# Side-chain swaps in a minibinder against dynein light chain

The starting design was a 63-residue minibinder that lay across a strand and a helix of its target, dynein light chain from *Hepatospora eriocheir*.

Target sequence: MGEVKKIKFKSKNVKKILLDFVLEIFANFKEESLPERVNIIKDKLDEKFDGGWNVWCGKHITGVCTYITRTFIEFEHDEVFYTIYQTYTPK

Starting design: GKLTIEKDKYTSELYLDGEVIFEAVYDKDKGVIGMPPFKPLTKEARKISKELRKEFVKSIDSQ

This is the structural model for those sequences.
Amino acid sequence: MGEVKKIKFKSKNVKKILLDFVLEIFANFKEESLPERVNIIKDKLDEKFDGGWNVWCGKHITGVCTYITRTFIEFEHDEVFYTIYQTYTPK
Amino acid sequence: GKLTIEKDKYTSELYLDGEVIFEAVYDKDKGVIGMPPFKPLTKEARKISKELRKEFVKSIDSQ
């Protein structure tokens, strides 16, 4: 039995449906490798929410980005930081 | 189109007819993984990109 780690959220202005979807995916796949977690989150977001999604994780991530309003999700789990946002919508 | 794939510690990019249809970043030293598509993809390009994302994951996980 391993130590239980909590998800620490930093997102303030994000659509609840997006946040809930991402958290559900993460909960279901948090036992996979980090590259696989990133791939799965990316794949399911692109499938359900119009594509154009950026998914990143790492121990140390800094940057500046522009994104579609209310699509920026940031959280930490087990000292790994996740940054997820949408840059484009398919037309 | 032209296919360019790099499996170093920074980026993997795939081009089809001058458009980037696959992009992935791995930086082992900084512990960073990212999968940014910056442009919408056609249905065909999305299928290819998805397959390459799986291969990218395998390459990292096998190290």
């Amino acid at each position: 039995m391993g130590e239980v780690k909590k998800i620490k959220f930093k997102s303030k202005n994000v659509k609840k449906i997006l946040l809930d979807f991402v958290l559900e995916i993460f909960a279901n796949f948090k036992e996979e490798s980090l590259p696989e977690r990133v791939n799965i989150i990316k794949d399911k977001l692109d499938e359900k929410f119009d594509g154009g999604w950026n998914v990143w994780c790492g121990k140390h991530i800094t940057g500046v980005c522009t994104y579609i309003t209310r699509t920026f999700i940031e959280f930490e789990h087990d000292e790994v930081f996740y940054t997820i946002y949408q840059t484009y919508t398919p037309k | 189109g032209k296919l360019t794939i790099e499996k170093d510690k920074y980026t993997s990019e795939l081009y089809l007819d001058g458009e980037v249809i696959f992009e992935a970043v791995y930086d082992k030293d900084k512990g960073v993984i990212g999968m940014p598509p910056f442009k919408p993809l056609t249905k065909e390009a999305r299928k290819i990109s998805k397959e390459l994302r799986k291969e990218f994951v395998k390459s990292i996980d096998s190290q």

All structures shown here, and every gain, loss or tie, came from computation rather than measurement.

The binder's fourth strand paired with a target strand through backbone hydrogen bonds, from Ile33 to the target's Cys57 and from Met35 to the target's Val55. The side chains of Ile33 and Met35 rested against the target's helix, while the binder's Val25, Val32 and Pro36 covered the target's Trp56. The binder's loop after the strand reached the target's Tyr88. Its helix ran along the target's helix, where the binder's Lys50 and Arg53 both formed salt bridges with the target's Asp43.

Each mutant carried one or two swaps in the binder, made on the best design so far and compared with it.

## 1. K50G

The K50G mutant was inferior to the starting design by the score. Lys50, on the binder's helix, had packed against the target's Asp43 and paired with its charge. The mutant could not be placed reliably on the target. Glycine offers no charge and tends to destabilize helices, and either effect may have mattered.

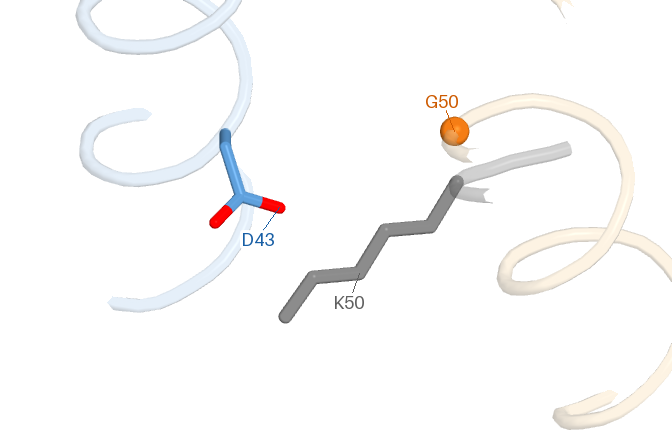
K50G overlaid on the earlier pose near the target's Asp43, with the old side chain in gray, the new residue in orange and the target in blue. These views use one predicted model apiece and draw its polar contacts as dashes; only those that persist from model to model count as bonds in the text.

## 2. R53N and I60L

Combining R53N with I60L gave an inferior score. On the binder's helix, Arg53 had touched the target's Asn39, Lys42 and Asp43, and Ile60 had rested on the target's Pro35. No dependable pose emerged. Asparagine lacks arginine's reach and charge, a plausible cause, although the leucine could also have contributed.

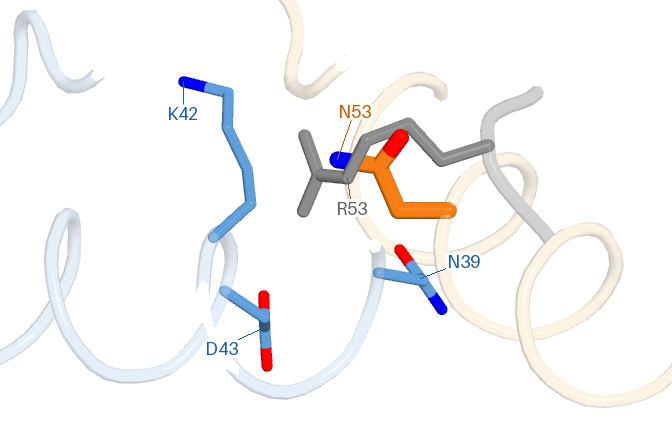
R53N overlaid on the earlier pose, with the target's Asn39, Lys42 and Asp43.

## 3. V32M

V32M left the score essentially unchanged and was not kept. Methionine lay against the target's Trp56 as valine had, while the binder's Pro37 lost contact with the target's Trp53. A longer nonpolar side chain apparently fitted this strand position without adding anything.

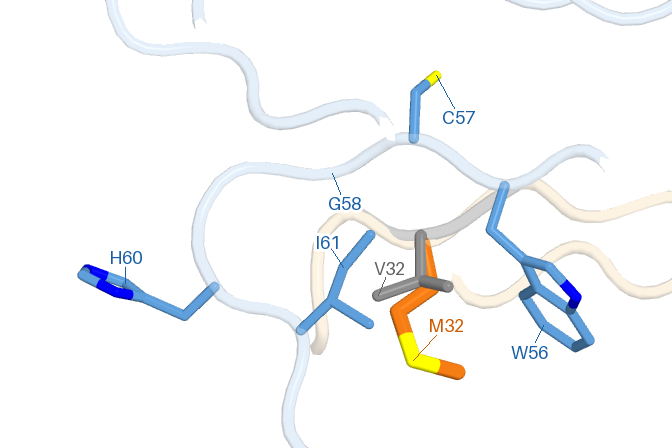
V32M beside the target's Trp56, Cys57 and Gly58.

## 4. G31N

By the score, G31N was inferior. Gly31, in the binder's fourth strand, had only grazed the target's Cys57, Gly58 and Lys59, and the mutant's placement was uncertain. Such faint contacts did not explain the decline.

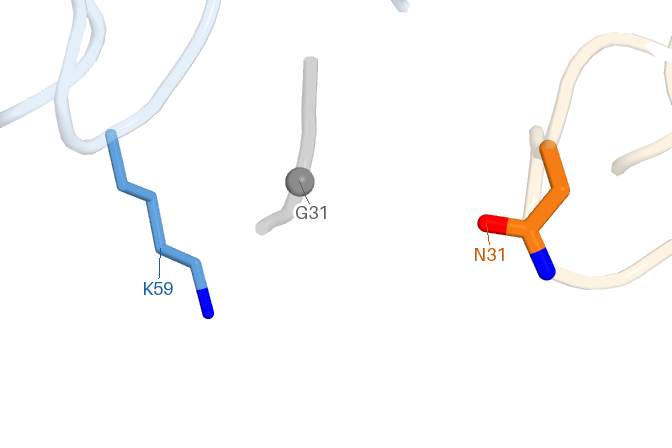
G31N overlaid on the earlier pose, near the target's Lys59.

## 5. I33L and R53T

The mutant with I33L and R53T also proved inferior. The binder's Ile33 had nestled among the target's Leu34, Pro35, Val38 and Cys57. Leucine changed the branching at that spot, while threonine removed the charge that the binder's Arg53 had offered the target's Asp43. With no trustworthy pose, the two effects could not be separated.

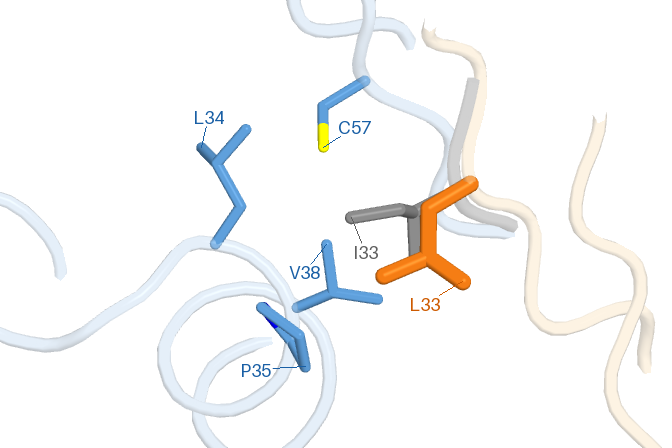
I33L among the target's Leu34, Pro35, Val38 and Cys57.

## 6. G31D and P37N

G31D together with P37N was far superior by the score, and this mutant became the best design so far. The binder's Asp31 packed against the target's Lys59, whose positive charge may suit aspartate better than the neutral asparagine tried earlier.

In the binder's loop, Pro37 had rested on the target's Gly52 and Trp53. Asn37 instead packed against the target's Gly52 and Tyr88, hydrogen-bonded to Lys42 and Tyr88, and made a backbone hydrogen bond to Asn54. Proline has no backbone NH to donate, so replacing it may have enabled that last bond. The binder's Arg53 now lay near the like charge of the target's Lys42. Neither swap could be credited alone.

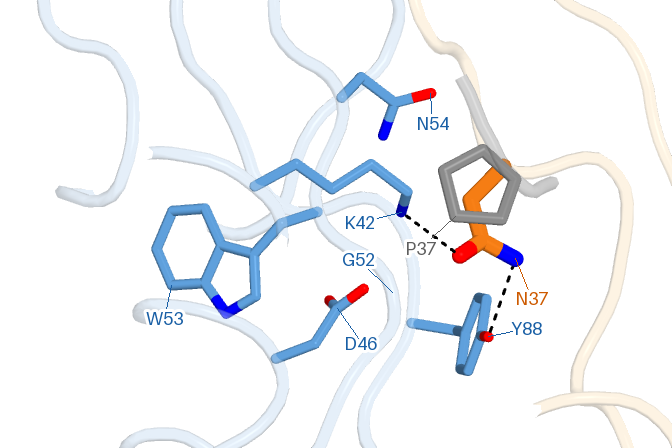
P37N with the target's Lys42, Gly52, Asn54 and Tyr88.

## 7. I33Y

I33Y was far inferior to the best design so far. The binder's isoleucine had fitted against the target's Leu34, Pro35 and Val38, and with tyrosine no convincing pose was found. The large ring probably crowded this nonpolar patch and disturbed the strand pairing beside it.

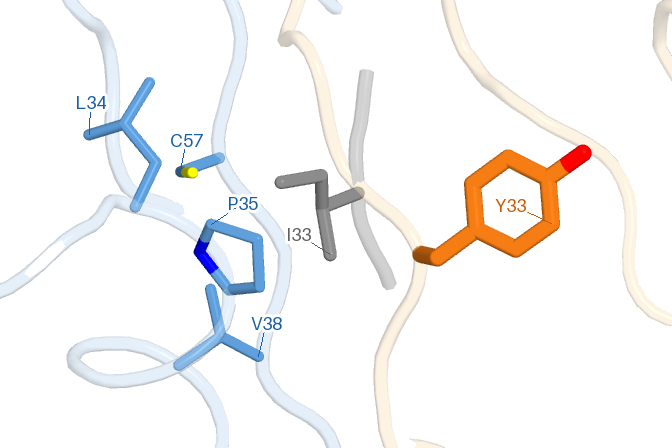
I33Y overlaid on the earlier pose, with the target's Leu34, Pro35, Val38 and Cys57.

## 8. S49E

The single swap S49E produced a far superior score and was carried forward. Ser49, on the binder's helix, had made no lasting contact with the target. The longer, negatively charged glutamate formed a salt bridge with the target's Lys42, which presumably outweighed its closeness to the target's acidic Asp46.

The binder also gained packing from Phe22 to the target's Lys42, Pro36 to the target's Asn54, and Arg53 to the target's Asp43. Its Asn37 lost contact with the target's Gly52 and the hydrogen bond to Tyr88.

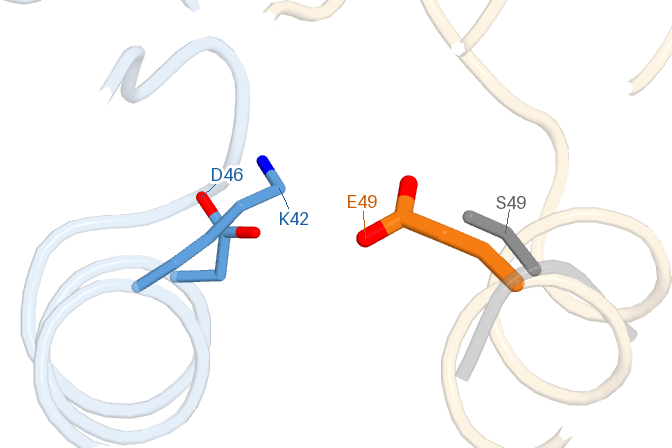
S49E with the target's Lys42 and Asp46.

## 9. I33V and N37Y

With I33V and N37Y, the score was about level, so neither swap was kept. The binder's Val33, branched like isoleucine, preserved the same packing and strand pairing. Its Tyr37 gave up the hydrogen bond to the target's Lys42, but lay against Gly52 and Tyr88 and kept the backbone bond to Asn54. Contacts from the binder's Pro36 to the target's Asn54, and from its Lys39 backbone to the target's Tyr88, disappeared. Both swaps seemed tolerated, though opposing effects could have cancelled.

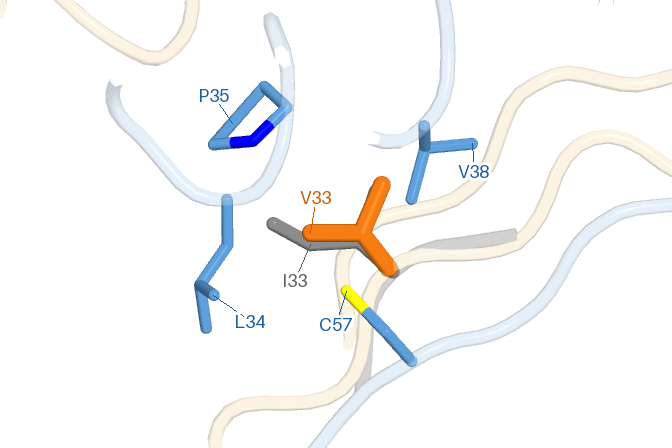
I33V among the target's Leu34, Pro35, Val38 and Cys57.

## 10. E23R and N37V

The mutant carrying E23R and N37V was superior by the score and became the best design so far. Position 23, in the binder's third strand, had no persistent target contact before or after. The binder's Val37 lost asparagine's hydrogen bond to the target's Lys42, but packed against Gly52 and Tyr88 and retained the backbone bond to Asn54.

The binder's Arg46 gained a hydrogen bond to the backbone of the target's Asp46, while its Pro36 left the target's Asn54. Compact nonpolar packing may suit position 37, but an indirect effect of the charge reversal at 23 was also possible.

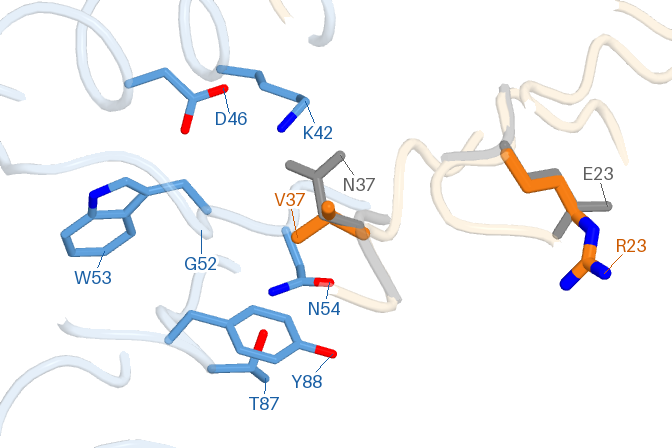
N37V and E23R, with the target's Lys42, Gly52, Asn54 and Tyr88.

## 11. R53E

R53E scored as far inferior. The binder's Arg53 had hydrogen-bonded to the target's Asn39, packed on Lys42 and formed a salt bridge with Asp43. The mutant had no reliable pose. Glutamate probably turned the attraction to Asp43 into repulsion, for which the nearby positive Lys42 did not compensate.

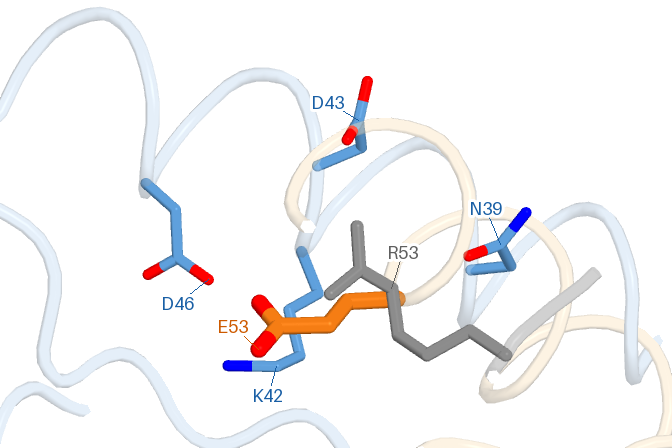
R53E overlaid on the earlier pose, with the target's Asn39, Lys42, Asp43 and Asp46.

## 12. F22L and R53D

Pairing F22L with R53D was likewise far inferior. Leucine replaced the binder's aromatic ring that had lain against the target's Lys42, and aspartate put another acid opposite the target's Asp43. The pose was unresolved. The result resembled that of R53E alone, so it revealed little about position 22.

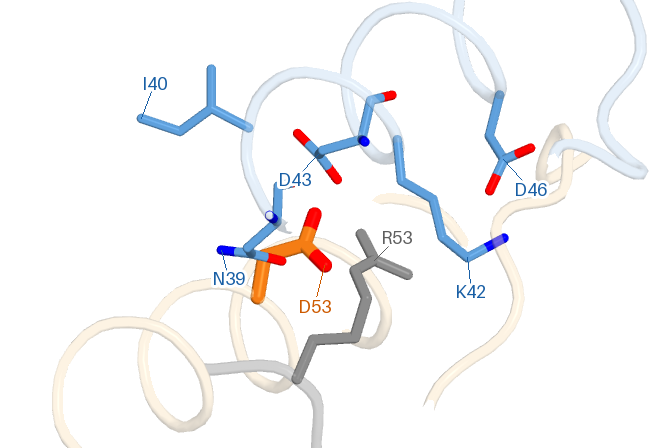
R53D overlaid on the earlier pose, with the target's Asn39, Lys42, Asp43 and Asp46.

## 13. I33L and F38L

The score ranked the I33L and F38L mutant as inferior. The binder's Leu33 kept isoleucine's contacts and added packing on the target's Cys57, and its Leu38 kept the loop's backbone hydrogen bond to the target's Tyr88. Its Asp31 gained packing and hydrogen bonds with the target's Lys59. However, the binder's Phe22 left the target's Lys42, and its Val37 left the target's Gly52. Those losses may have mattered, but the contacts gave no clear explanation.

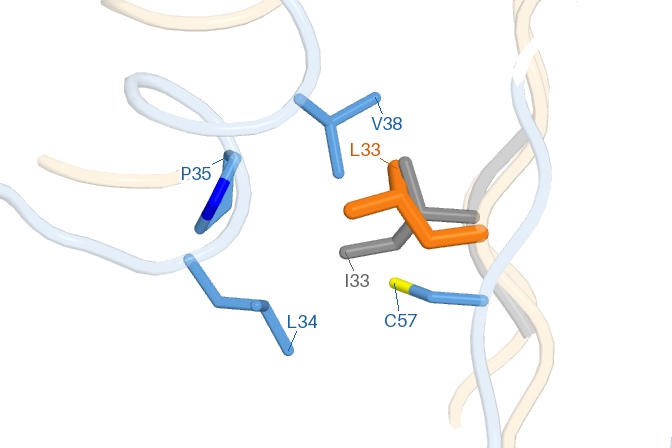
I33L with the target's Leu34, Pro35, Val38 and Cys57.

## 14. F22W and E49N

F22W with E49N gave a far inferior score. Both swaps altered binder residues that had met the target's Lys42, Phe22 by packing and Glu49 by a salt bridge. No credible pose remained. Losing the charge probably hurt, given the gain from S49E, though tryptophan's bulk might have interfered too.

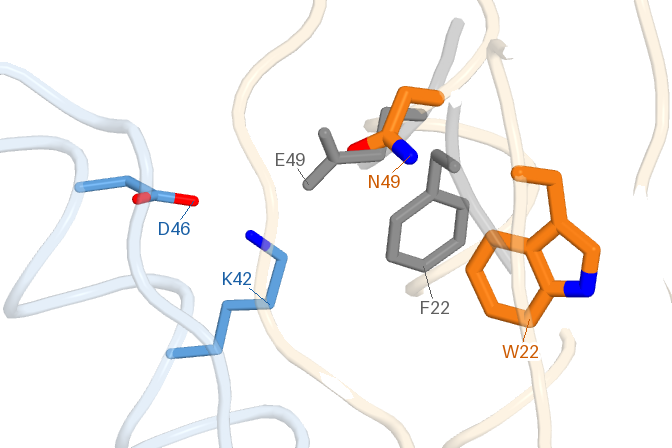
E49N and F22W overlaid on the earlier pose, with the target's Lys42 and Asp46.

## 15. I33Q and R46M

The I33Q and R46M mutant was far inferior and could not be positioned with confidence. Glutamine brought a polar amide to the binder site facing the target's nonpolar Leu34, Pro35 and Val38. Methionine could not reproduce the hydrogen bond from the binder's Arg46 to the backbone of the target's Asp46. Either change could have been costly.

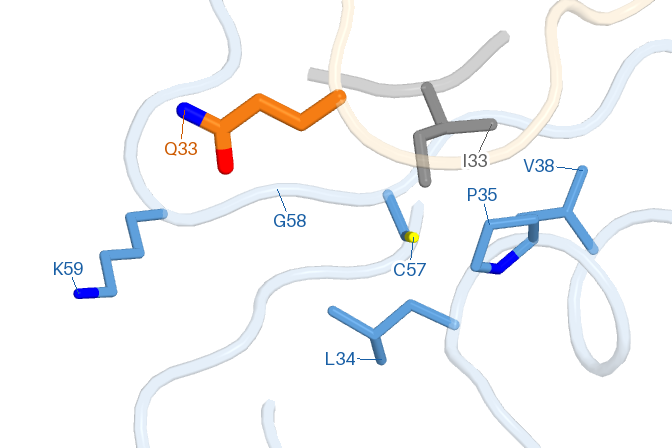
I33Q overlaid on the earlier pose, with the target's Leu34, Pro35, Val38 and Cys57.

## 16. I33L and P36A

Together, I33L and P36A were inferior by the score. The binder's Leu33 again added packing on the target's Cys57, and its Ala36 kept proline's contact with the target's Trp56 while also touching Asn54. The binder's Phe22 again lost the target's Lys42, and its Asp61 came near the like charge of the target's Glu36. All three Leu33 mutants were inferior, hinting that leucine's shape fitted less well, although it was never tested alone.

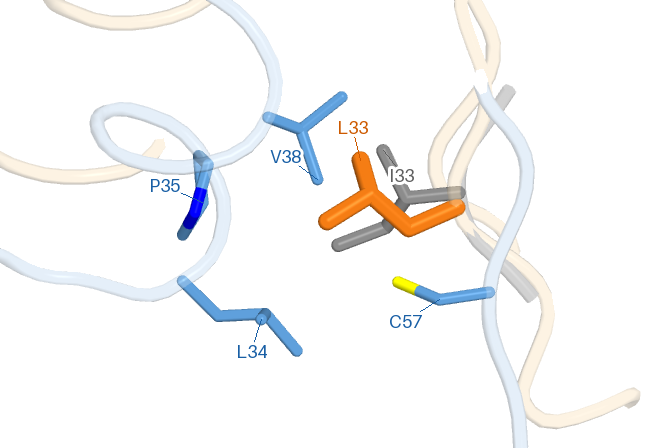
I33L beside the target's Leu34, Pro35, Val38 and Cys57.

## 17. I33K and D61Q

A far inferior score followed from I33K and D61Q. Lysine placed a charge where the binder's Ile33 had met nonpolar target residues, and glutamine replaced the binder's Asp61, which had hydrogen-bonded to the target's Ser33. The pose was too uncertain to read. Burying a charge seemed the likelier problem, since glutamine can still form hydrogen bonds.

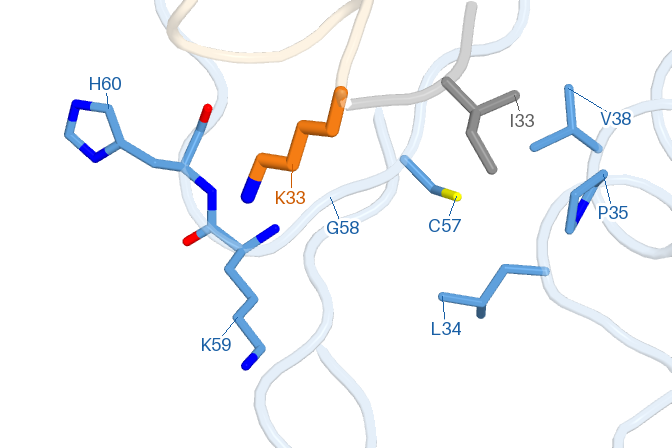
I33K overlaid on the earlier pose, with the target's Leu34, Pro35, Val38 and Cys57.

## 18. V32S and V57H

The mutant with V32S and V57H was far inferior by the score. The binder's Ser32 lost valine's packing on the target's Trp56 and only brushed Cys57 and Gly58. On the binder's helix, Val57 had packed against the target's Pro35, Glu36 and Asn39, whereas His57 packed only on Pro35 and hydrogen-bonded to Glu36. The binder's Lys30 gained a backbone bond with the target's Lys59, but its Lys50 lost the salt bridge to the target's Asp43. The new hydrogen bonds apparently did not repay these losses.

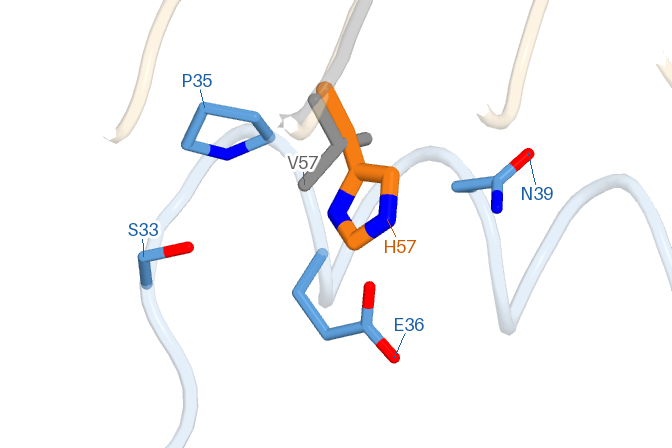
V57H with the target's Ser33, Pro35, Glu36 and Asn39.

## What the predictions favored

The best design overall was mutant 10, which differed from the start by E23R, G31D, P37V and S49E. It was far superior to the start by the score, and its interface was predicted with confidence.

Final design: GKLTIEKDKYTSELYLDGEVIFRAVYDKDKDVIGMPVFKPLTKEARKIEKELRKEFVKSIDSQ

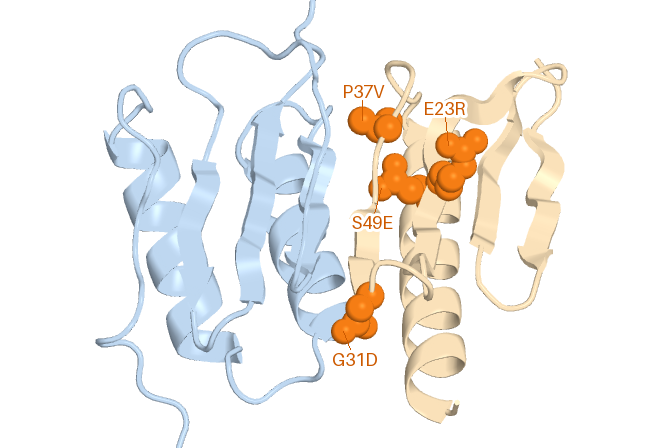
The final complex, with the target in pale blue, the binder in pale orange and the side chains that differ from the start as orange spheres.

The predictions favored a binder strand paired with the target's Val55 and Cys57 and flanked by nonpolar packing. Binder position 33 did best with isoleucine, and valine seemed tolerated. Valine or methionine at binder position 32 covered the target's Trp56, while the binder's Met35, Val57 and Ile60 lay against the target's helix. At binder position 37, they leaned toward a non-proline residue that could bond through its backbone to the target's Asn54 and pack on Tyr88. The binder's Arg23 and Asp31 were retained, but neither had a steady contact in the final interface.

Along the helices, the predictions favored complementary charges: the binder's Glu49 for the target's Lys42, with its Phe22 packed alongside, and its Lys50 and Arg53 for the target's Asp43. They argued against removing those charges, above all against an acid at binder position 53. They also disfavored bulky, polar or charged residues at binder position 33 and, more tentatively, polar replacements for the binder's valines at 32 and 57.